# An antibody Fv against a MoaD/ThiS family protein

A proline on a surface loop, beside a strip of hydrophobic strand residues, was the landmark of this binding site. It belonged to the target, a MoaD/ThiS family protein from Thermoprotei, and the binder was an antibody Fv. All structures and binding outcomes described here came from computation, and none was measured.

Target sequence: MVKIKYIGYLAELAGRREEEFKINGKVKVKKLIEQRIKKGLEELVILVNGLPGSLETLVDDDDIVSILPVISGG

Starting Fv: VH: QVQLVQSGAEVKKPGASVKVSCKASGYTFTDFQMHWVRQAPGQGLEWMGYIKPNGGNTKYHQNFKDRVTMTRDTSISTAYMELSRLRSDDTAVYYCAREMDEDIGGHFFAYWGQGTTVTVSS VL: DIVMSQSPSSLSASVGDRVTITCKSSQSLNYSNSGYVFLAWYQQKPGKSPKLLIYWASNLASGVPDRFSGSGSGTDFTLTISSLQPEDFATYYCQQLGSDVTFGQGTKLEIK

Predicted complex (target, then binder):
Amino acid sequence: MVKIKYIGYLAELAGRREEEFKINGKVKVKKLIEQRIKKGLEELVILVNGLPGSLETLVDDDDIVSILPVISGG
Amino acid sequence: QVQLVQSGAEVKKPGASVKVSCKASGYTFTDFQMHWVRQAPGQGLEWMGYIKPNGGNTKYHQNFKDRVTMTRDTSISTAYMELSRLRSDDTAVYYCAREMDEDIGGHFFAYWGQGTTVTVSS
Amino acid sequence: DIVMSQSPSSLSASVGDRVTITCKSSQSLNYSNSGYVFLAWYQQKPGKSPKLLIYWASNLASGVPDRFSGSGSGTDFTLTISSLQPEDFATYYCQQLGSDVTFGQGTKLEIK
Repeated sequence: MVKIKYIGYLAELAGRREEEFKINGKVKVKKLIEQRIKKGLEELVILVNGLPGSLETLVDDDDIVSILPVISGG
Repeated sequence: QVQLVQSGAEVKKPGASVKVSCKASGYTFTDFQMHWVRQAPGQGLEWMGYIKPNGGNTKYHQNFKDRVTMTRDTSISTAYMELSRLRSDDTAVYYCAREMDEDIGGHFFAYWGQGTTVTVSS
Repeated sequence: DIVMSQSPSSLSASVGDRVTITCKSSQSLNYSNSGYVFLAWYQQKPGKSPKLLIYWASNLASGVPDRFSGSGSGTDFTLTISSLQPEDFATYYCQQLGSDVTFGQGTKLEIK
């Protein structure tokens, strides 16, 4: 299962602190989170396995994705 | 509370292998990556890589990729680092480390094992 | 790899002094214009494991005294100890996590 972690106020916006998806092959981060985060996707900070990523980063079923807000409301 | 307890000191000859263990407690072992960092005598810290304990997938630093193997046993919450074809310059203290809790993200190592001294002597 | 350079390599100071240690990276550690900076500072005493002091360049880790502060962005970073205490004599390392993990070579802080 790929795990998505919503950091800070994004947990409230997404309605959860984390969620898991079963995926086959590789999927873009954007596809995993666009149902939870409707506005401001391009302003998010994306970490994949603790390293910098983006909405376009391909992840697989063992990856951990952390979604962080831009620092101004932290 | 989070604890990382490592195996004891090792003395090895050049060409041998060493396997260091790191037993985790105080958290859900499969929720966090386990990192390995080493420190040669009188020198700085050198990151070796990580293992994802749930799936067992690894990322190794380029300097170690052909000699290091990281594994884990989730039934006993224990991570392992094995370094093969040892050289005298592999003499170091080897640490396991875990990142901070998930609410800040990133590889900020808040929890460290006590270190395992590996001495490689001819 | 991103190269991390610390200065000075060592320094001597007295209790009560203000101490400044610098770290420079070969590439920007900023995540675009987000405000996040992929830099940390660690303290290590002889025979002990490292202790996290600062994350995201300027945030104090839990239990770290407020005499420690971190600043900087881009490629230039500073750790400051506002009033040195006896327990602060140690070696300090910066760490980048912008691509993989790399540490600076360390700065040894000794009692004068």

HC and LC mark the binder's heavy and light chains, each numbered sequentially. At the start, aromatic LC side chains covered that proline, target Pro52, along with Val45, Leu47 and Leu68, while the HC made mostly polar contacts around target Asn49 and Asp62. Each mutant was made from the best design so far, the incumbent, and compared with it.

## CDR-H2 and the acidic loop

HC G55S replaced a glycine that only grazed target Asp62. The modelled interface was essentially unchanged, and the starting design stayed. The serine lay against Asp62 and hydrogen-bonded to it, while LC Trp56 lost contact with target Leu68. A bond to a carboxylate may gain little over the water it displaces.

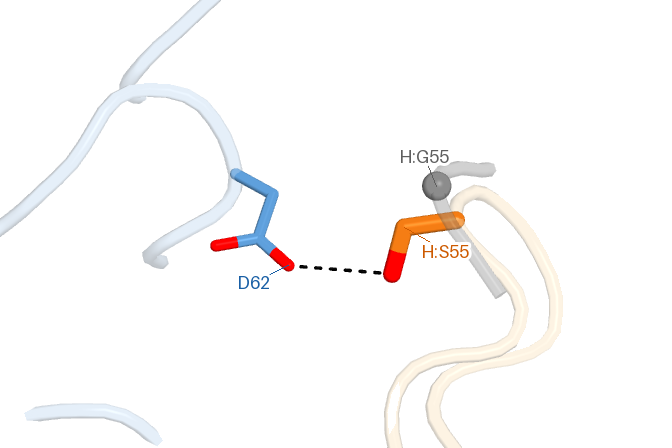
HC G55S beside target Asp62, with the old residue in gray, the new in orange and the target's residues in blue. Dashes in these pictures mark polar contacts in a single prediction; some don't hold up in repeat predictions, and the text doesn't count them.

HC N54R changed another residue at the fringe of target Asp62. The calculation had no real preference, so the asparagine remained. Arginine formed a salt bridge with target Glu20 but also approached Lys3, and attraction and repulsion may have cancelled.

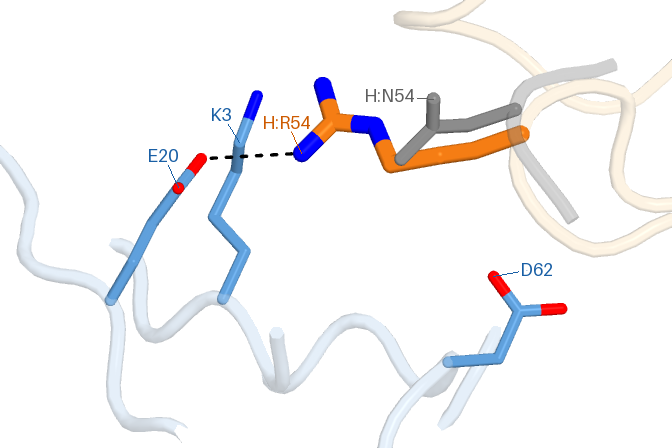
HC N54R with target Lys3, Glu20 and Asp62.

## The flanks of the site

LC G35S added a side chain where glycine had brushed target Ile71. The mutant was level with the incumbent by the score and was set aside. The serine hydrogen-bonded to the Ile71 backbone, but LC Ser34 lost its own bond there, apparently an even trade.

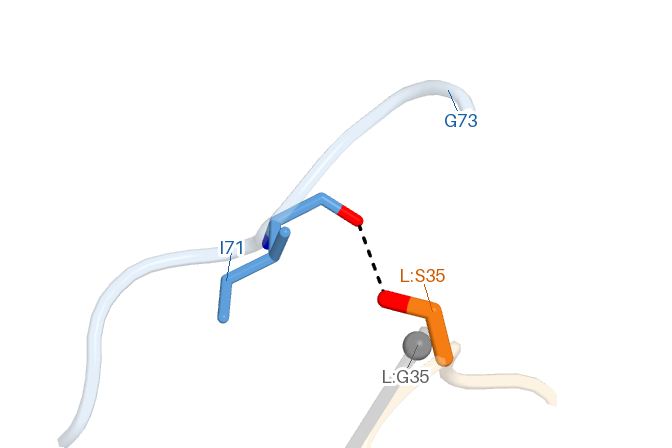
LC G35S with target Ile71 and Gly73.

HC D31W/D103W replaced two aspartates, the first salt-bridged to target Lys3 and the second scarcely reaching Ile7. Predicted binding stayed about the same, and neither change was kept. HC Trp31 lay across target Lys3, Lys5, Glu18 and Glu20, while HC Trp103 made only glancing contact. Covering charged side chains probably offered little hydrophobic reward for the lost salt bridge.

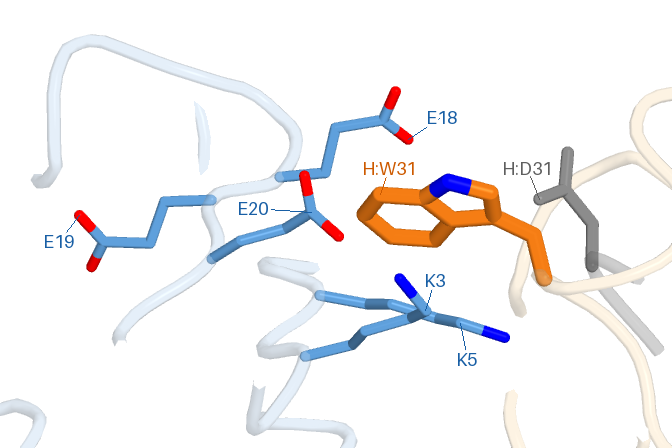
HC D31W with target Lys3, Lys5, Glu18 and Glu20.

LC Y36W enlarged a tyrosine that rested on target Val45 and the stretch from Leu68 to Ile71, with a hydrogen bond to the Pro69 backbone. It was neither favored nor disfavored by the calculation, and tyrosine stayed. Tryptophan held on to Val45, Leu68, Ile71 and the bond, suggesting that its indole NH could stand in for the hydroxyl.

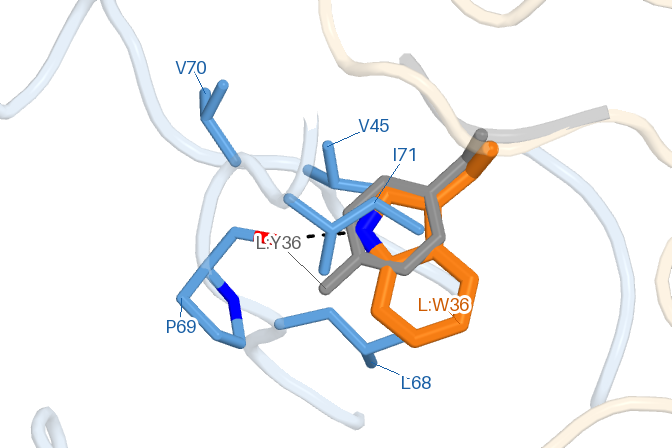
LC Y36W with target Val45, Leu68, Pro69 and Ile71.

## Around target Pro52

LC G98Y changed a CDR-L3 glycine that had hardly any contact with target Pro52. The modelled interface improved greatly, and this mutant became the incumbent. The tyrosine packed against the proline, joining LC Tyr31 and Phe38. Aromatic faces pair well with proline rings, which likely outweighed the contacts lost between HC Lys59 and target Leu51 and between LC Trp56 and target Leu68.

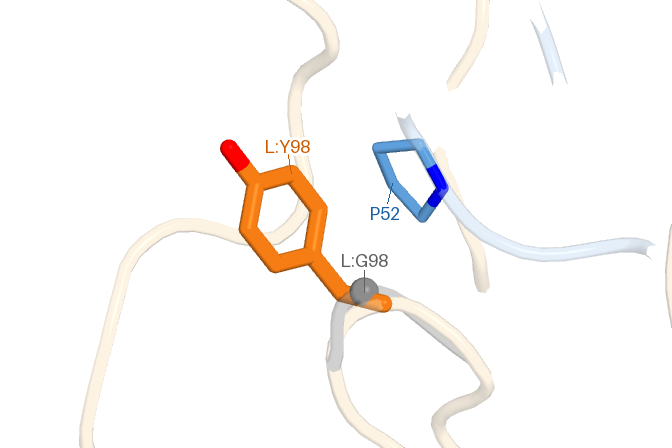
LC G98Y with target Pro52.

In HC H107L/LC F38V, the outgoing histidine had bonded to the target Asn49 backbone and touched Gly50 and Leu51, while the phenylalanine had covered Leu47 and Pro52. The mutant was expected to be a weaker binder and was dropped. Leucine kept the histidine's packing and made a backbone bond to Gly50, but valine barely reached Pro52, and LC Tyr98 lost its hold on that proline too. The loss of aromatic packing was a plausible cause, though the changes were not separated.

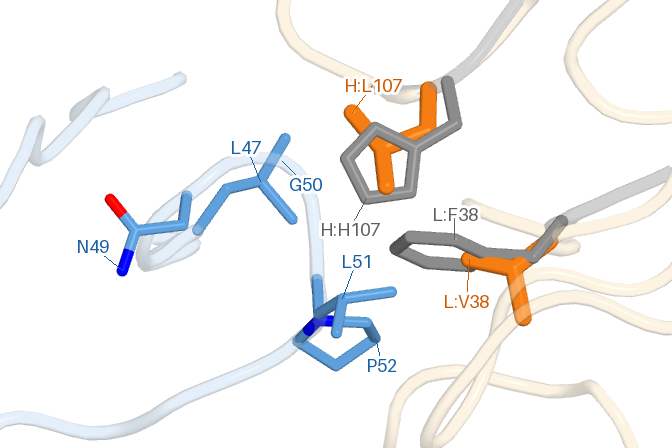
HC H107L/LC F38V with target Leu47, Asn49, Gly50, Leu51 and Pro52.

## Target Asp62 and Asn49

HC N57Y replaced an asparagine that sat against target Asp62 and hydrogen-bonded to it. The calculation disfavored the change, leaving the incumbent in place. Tyrosine found no stable contact with the target, probably because it was too long to put its donor where the amide had been.

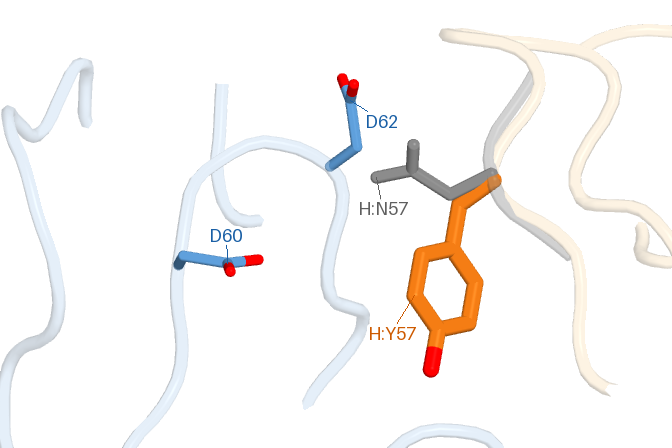
HC N57Y with target Asp60 and Asp62.

HC Q33M exchanged a CDR-H1 glutamine that leaned on target Asn49. Superior by the score, it joined LC Tyr98 in a new incumbent. Methionine touched the same residue, so the contacts did not explain the gain. Perhaps a thioether cost less to bury than an amide.

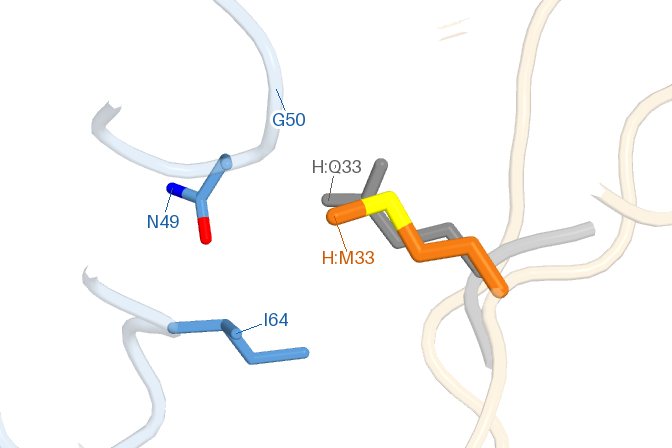
HC Q33M with target Asn49, Gly50 and Ile64.

## The hydrophobic face

LC Y36F removed the hydroxyl from the tyrosine that contacted target Val45, Leu68, Pro69 and Ile71 and bonded to the Pro69 backbone. The modelled interface deteriorated sharply, and tyrosine was retained. Phenylalanine still met the other hydrophobic residues but lost both the bond and the packing at Pro69. Since tryptophan had kept the bond and been tolerated, the position appeared to need a ring carrying a donor.

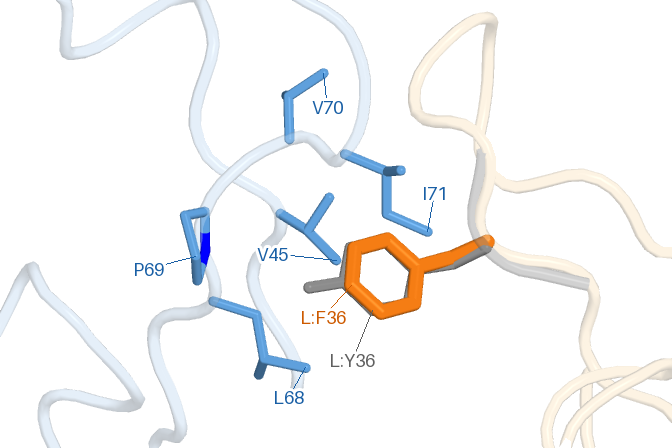
LC Y36F with target Val45, Leu68, Pro69 and Ile71.

HC G106N altered a CDR-H3 glycine that skimmed target Leu47 and Gly50. This mutant was inferior by the score and went no further. Asparagine only brushed Gly50 and gained no hydrogen bond to the target, so it may have brought polar bulk to the interface without a partner.

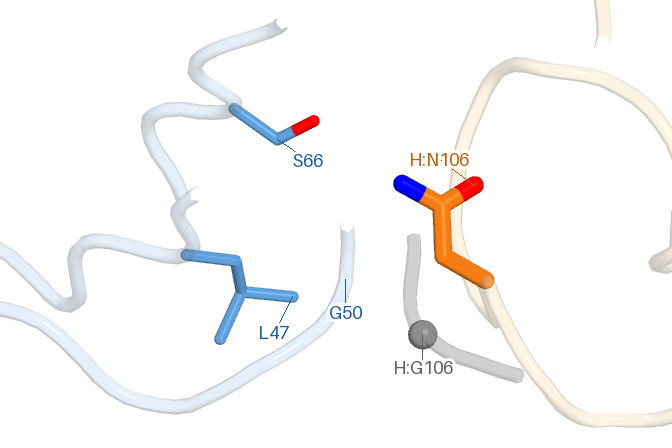
HC G106N with target Leu47, Gly50 and Ser66.

LC F38A cut the ring lying over target Leu47 and Pro52 back to a methyl group. The result was expected to be a far weaker binder and was rejected. The complex could not be modelled reliably, leaving its contacts unknown. Together with the earlier valine mutant, it suggested that a small side chain could not span this hydrophobic patch.

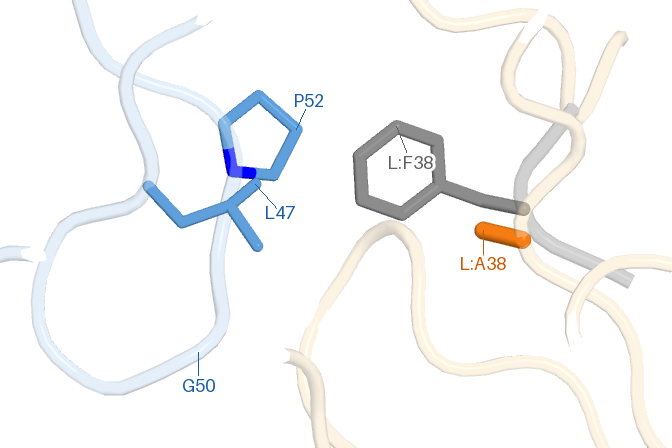
LC F38A with target Leu47, Gly50 and Pro52.

HC G106S returned to the glycine near target Leu47 and Gly50. The modelled interface held steady, and glycine stayed. Serine hydrogen-bonded to the Gly50 backbone. Being smaller than asparagine and having a partner, it presumably just paid for its own burial.

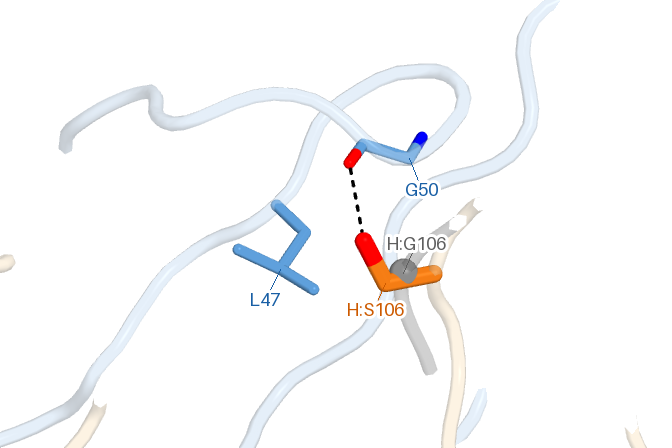
HC G106S with target Leu47 and Gly50.

## The target's Asn49–Gly53 loop and its surroundings

HC K59R/LC Y31R replaced a lysine in marginal contact with target Leu51 and a tyrosine that covered Val45 and Pro52 while bonding to the Ile46 and Gly53 backbones. The pair was disfavored by the calculation and discarded. HC Arg59 remained marginal, while LC Arg31 kept the bonds and the proline contact but lost Val45. The missing ring was the likelier cause, although neither change was tried alone.

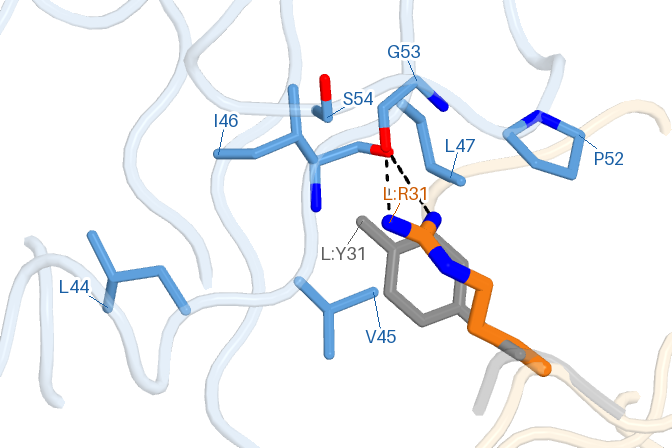
LC Y31R with target Val45, Ile46, Pro52 and Gly53.

HC H107N shortened the histidine that touched target Gly50 and bonded to the Asn49 backbone. Expected binding was much the same, so the incumbent stood. Asparagine reproduced both interactions, implying that the imidazole itself was dispensable.

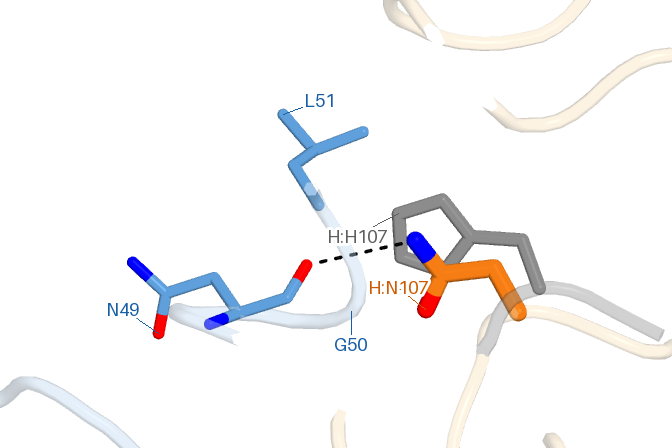
HC H107N with target Asn49, Gly50 and Leu51.

HC G55N/LC D100Y changed residues that lay just within reach of target Asp62 and Leu51, respectively. The modelled interface deteriorated, and neither change was carried forward. Asparagine bonded to Asp62 and tyrosine settled against Leu51, so the contacts offered no explanation for the decline.

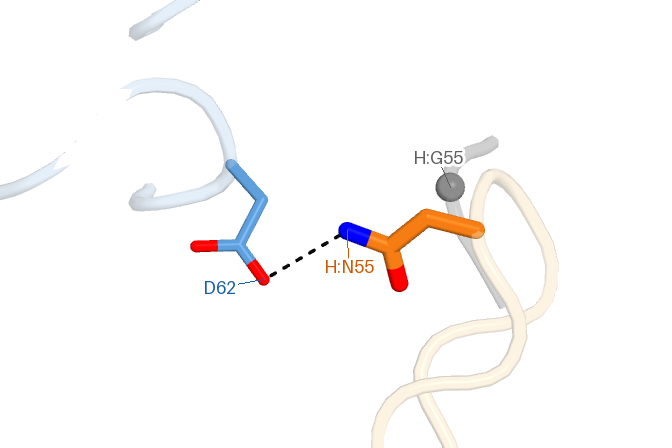
HC G55N with target Asp62.

HC G55S/G105P replaced two glycines, one grazing target Asp62 and the other Leu47. The mutant was favored by the calculation and became the incumbent. Serine again bonded to Asp62, and proline nestled against target Ile7, Leu47, Ser66 and Leu68. HC Lys52 gained a salt bridge to target Asp62, while HC His107 lost its bond to target Asn49. Proline plausibly helped by covering the strands and stiffening CDR-H3, but it was never tried alone, and the serine's neutral result came from an earlier background.

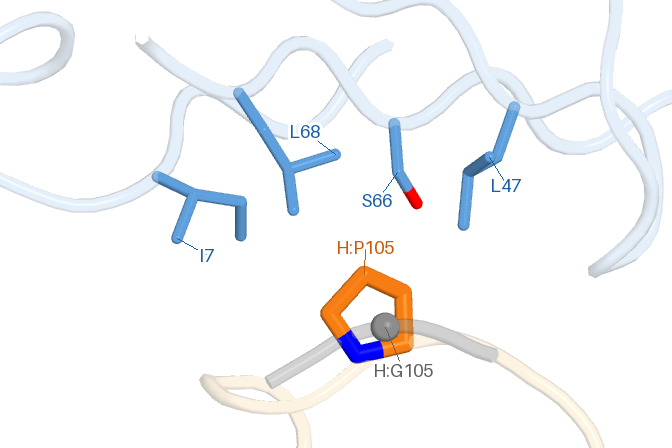
HC G105P with target Ile7, Leu47, Ser66 and Leu68.

## The whole interface

The best design carried HC Q33M/G55S/G105P and LC G98Y. It was expected to be a far stronger binder than the start, and its interface was predicted with confidence.

Final Fv: VH: QVQLVQSGAEVKKPGASVKVSCKASGYTFTDFMMHWVRQAPGQGLEWMGYIKPNSGNTKYHQNFKDRVTMTRDTSISTAYMELSRLRSDDTAVYYCAREMDEDIPGHFFAYWGQGTTVTVSS VL: DIVMSQSPSSLSASVGDRVTITCKSSQSLNYSNSGYVFLAWYQQKPGKSPKLLIYWASNLASGVPDRFSGSGSGTDFTLTISSLQPEDFATYYCQQLYSDVTFGQGTKLEIK

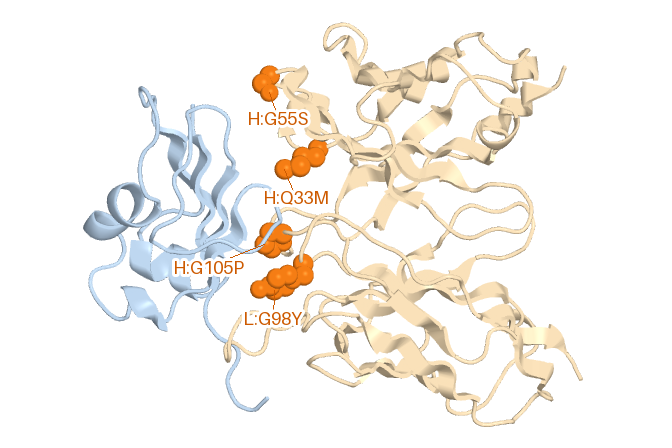
The final complex, with the target in pale blue, the binder in pale orange and the side chains that differ from the start as orange spheres.

The predictions favored an aromatic enclosure of target Pro52 by LC Tyr31, Phe38 and Tyr98, and a ring at LC position 36 able to donate a hydrogen bond to the target Pro69 backbone. On the HC, they favored methionine at 33 against target Asn49 and a short amide at 57 against target Asp62. The preferred design also set HC Lys52 against target Asp62 and Asp63, and a compact HC Pro105 on the hydrophobic strands. Glycine or serine served at HC 106, and histidine or asparagine at HC 107.

The calculations argued against shrinking LC Phe38, removing the donor from LC Tyr36, or placing tyrosine at HC 57 or asparagine at HC 106. Extra polar contacts at the rim brought no predicted gain by themselves. What the models rewarded was close nonpolar packing on the target's proline loop and the strands beside it.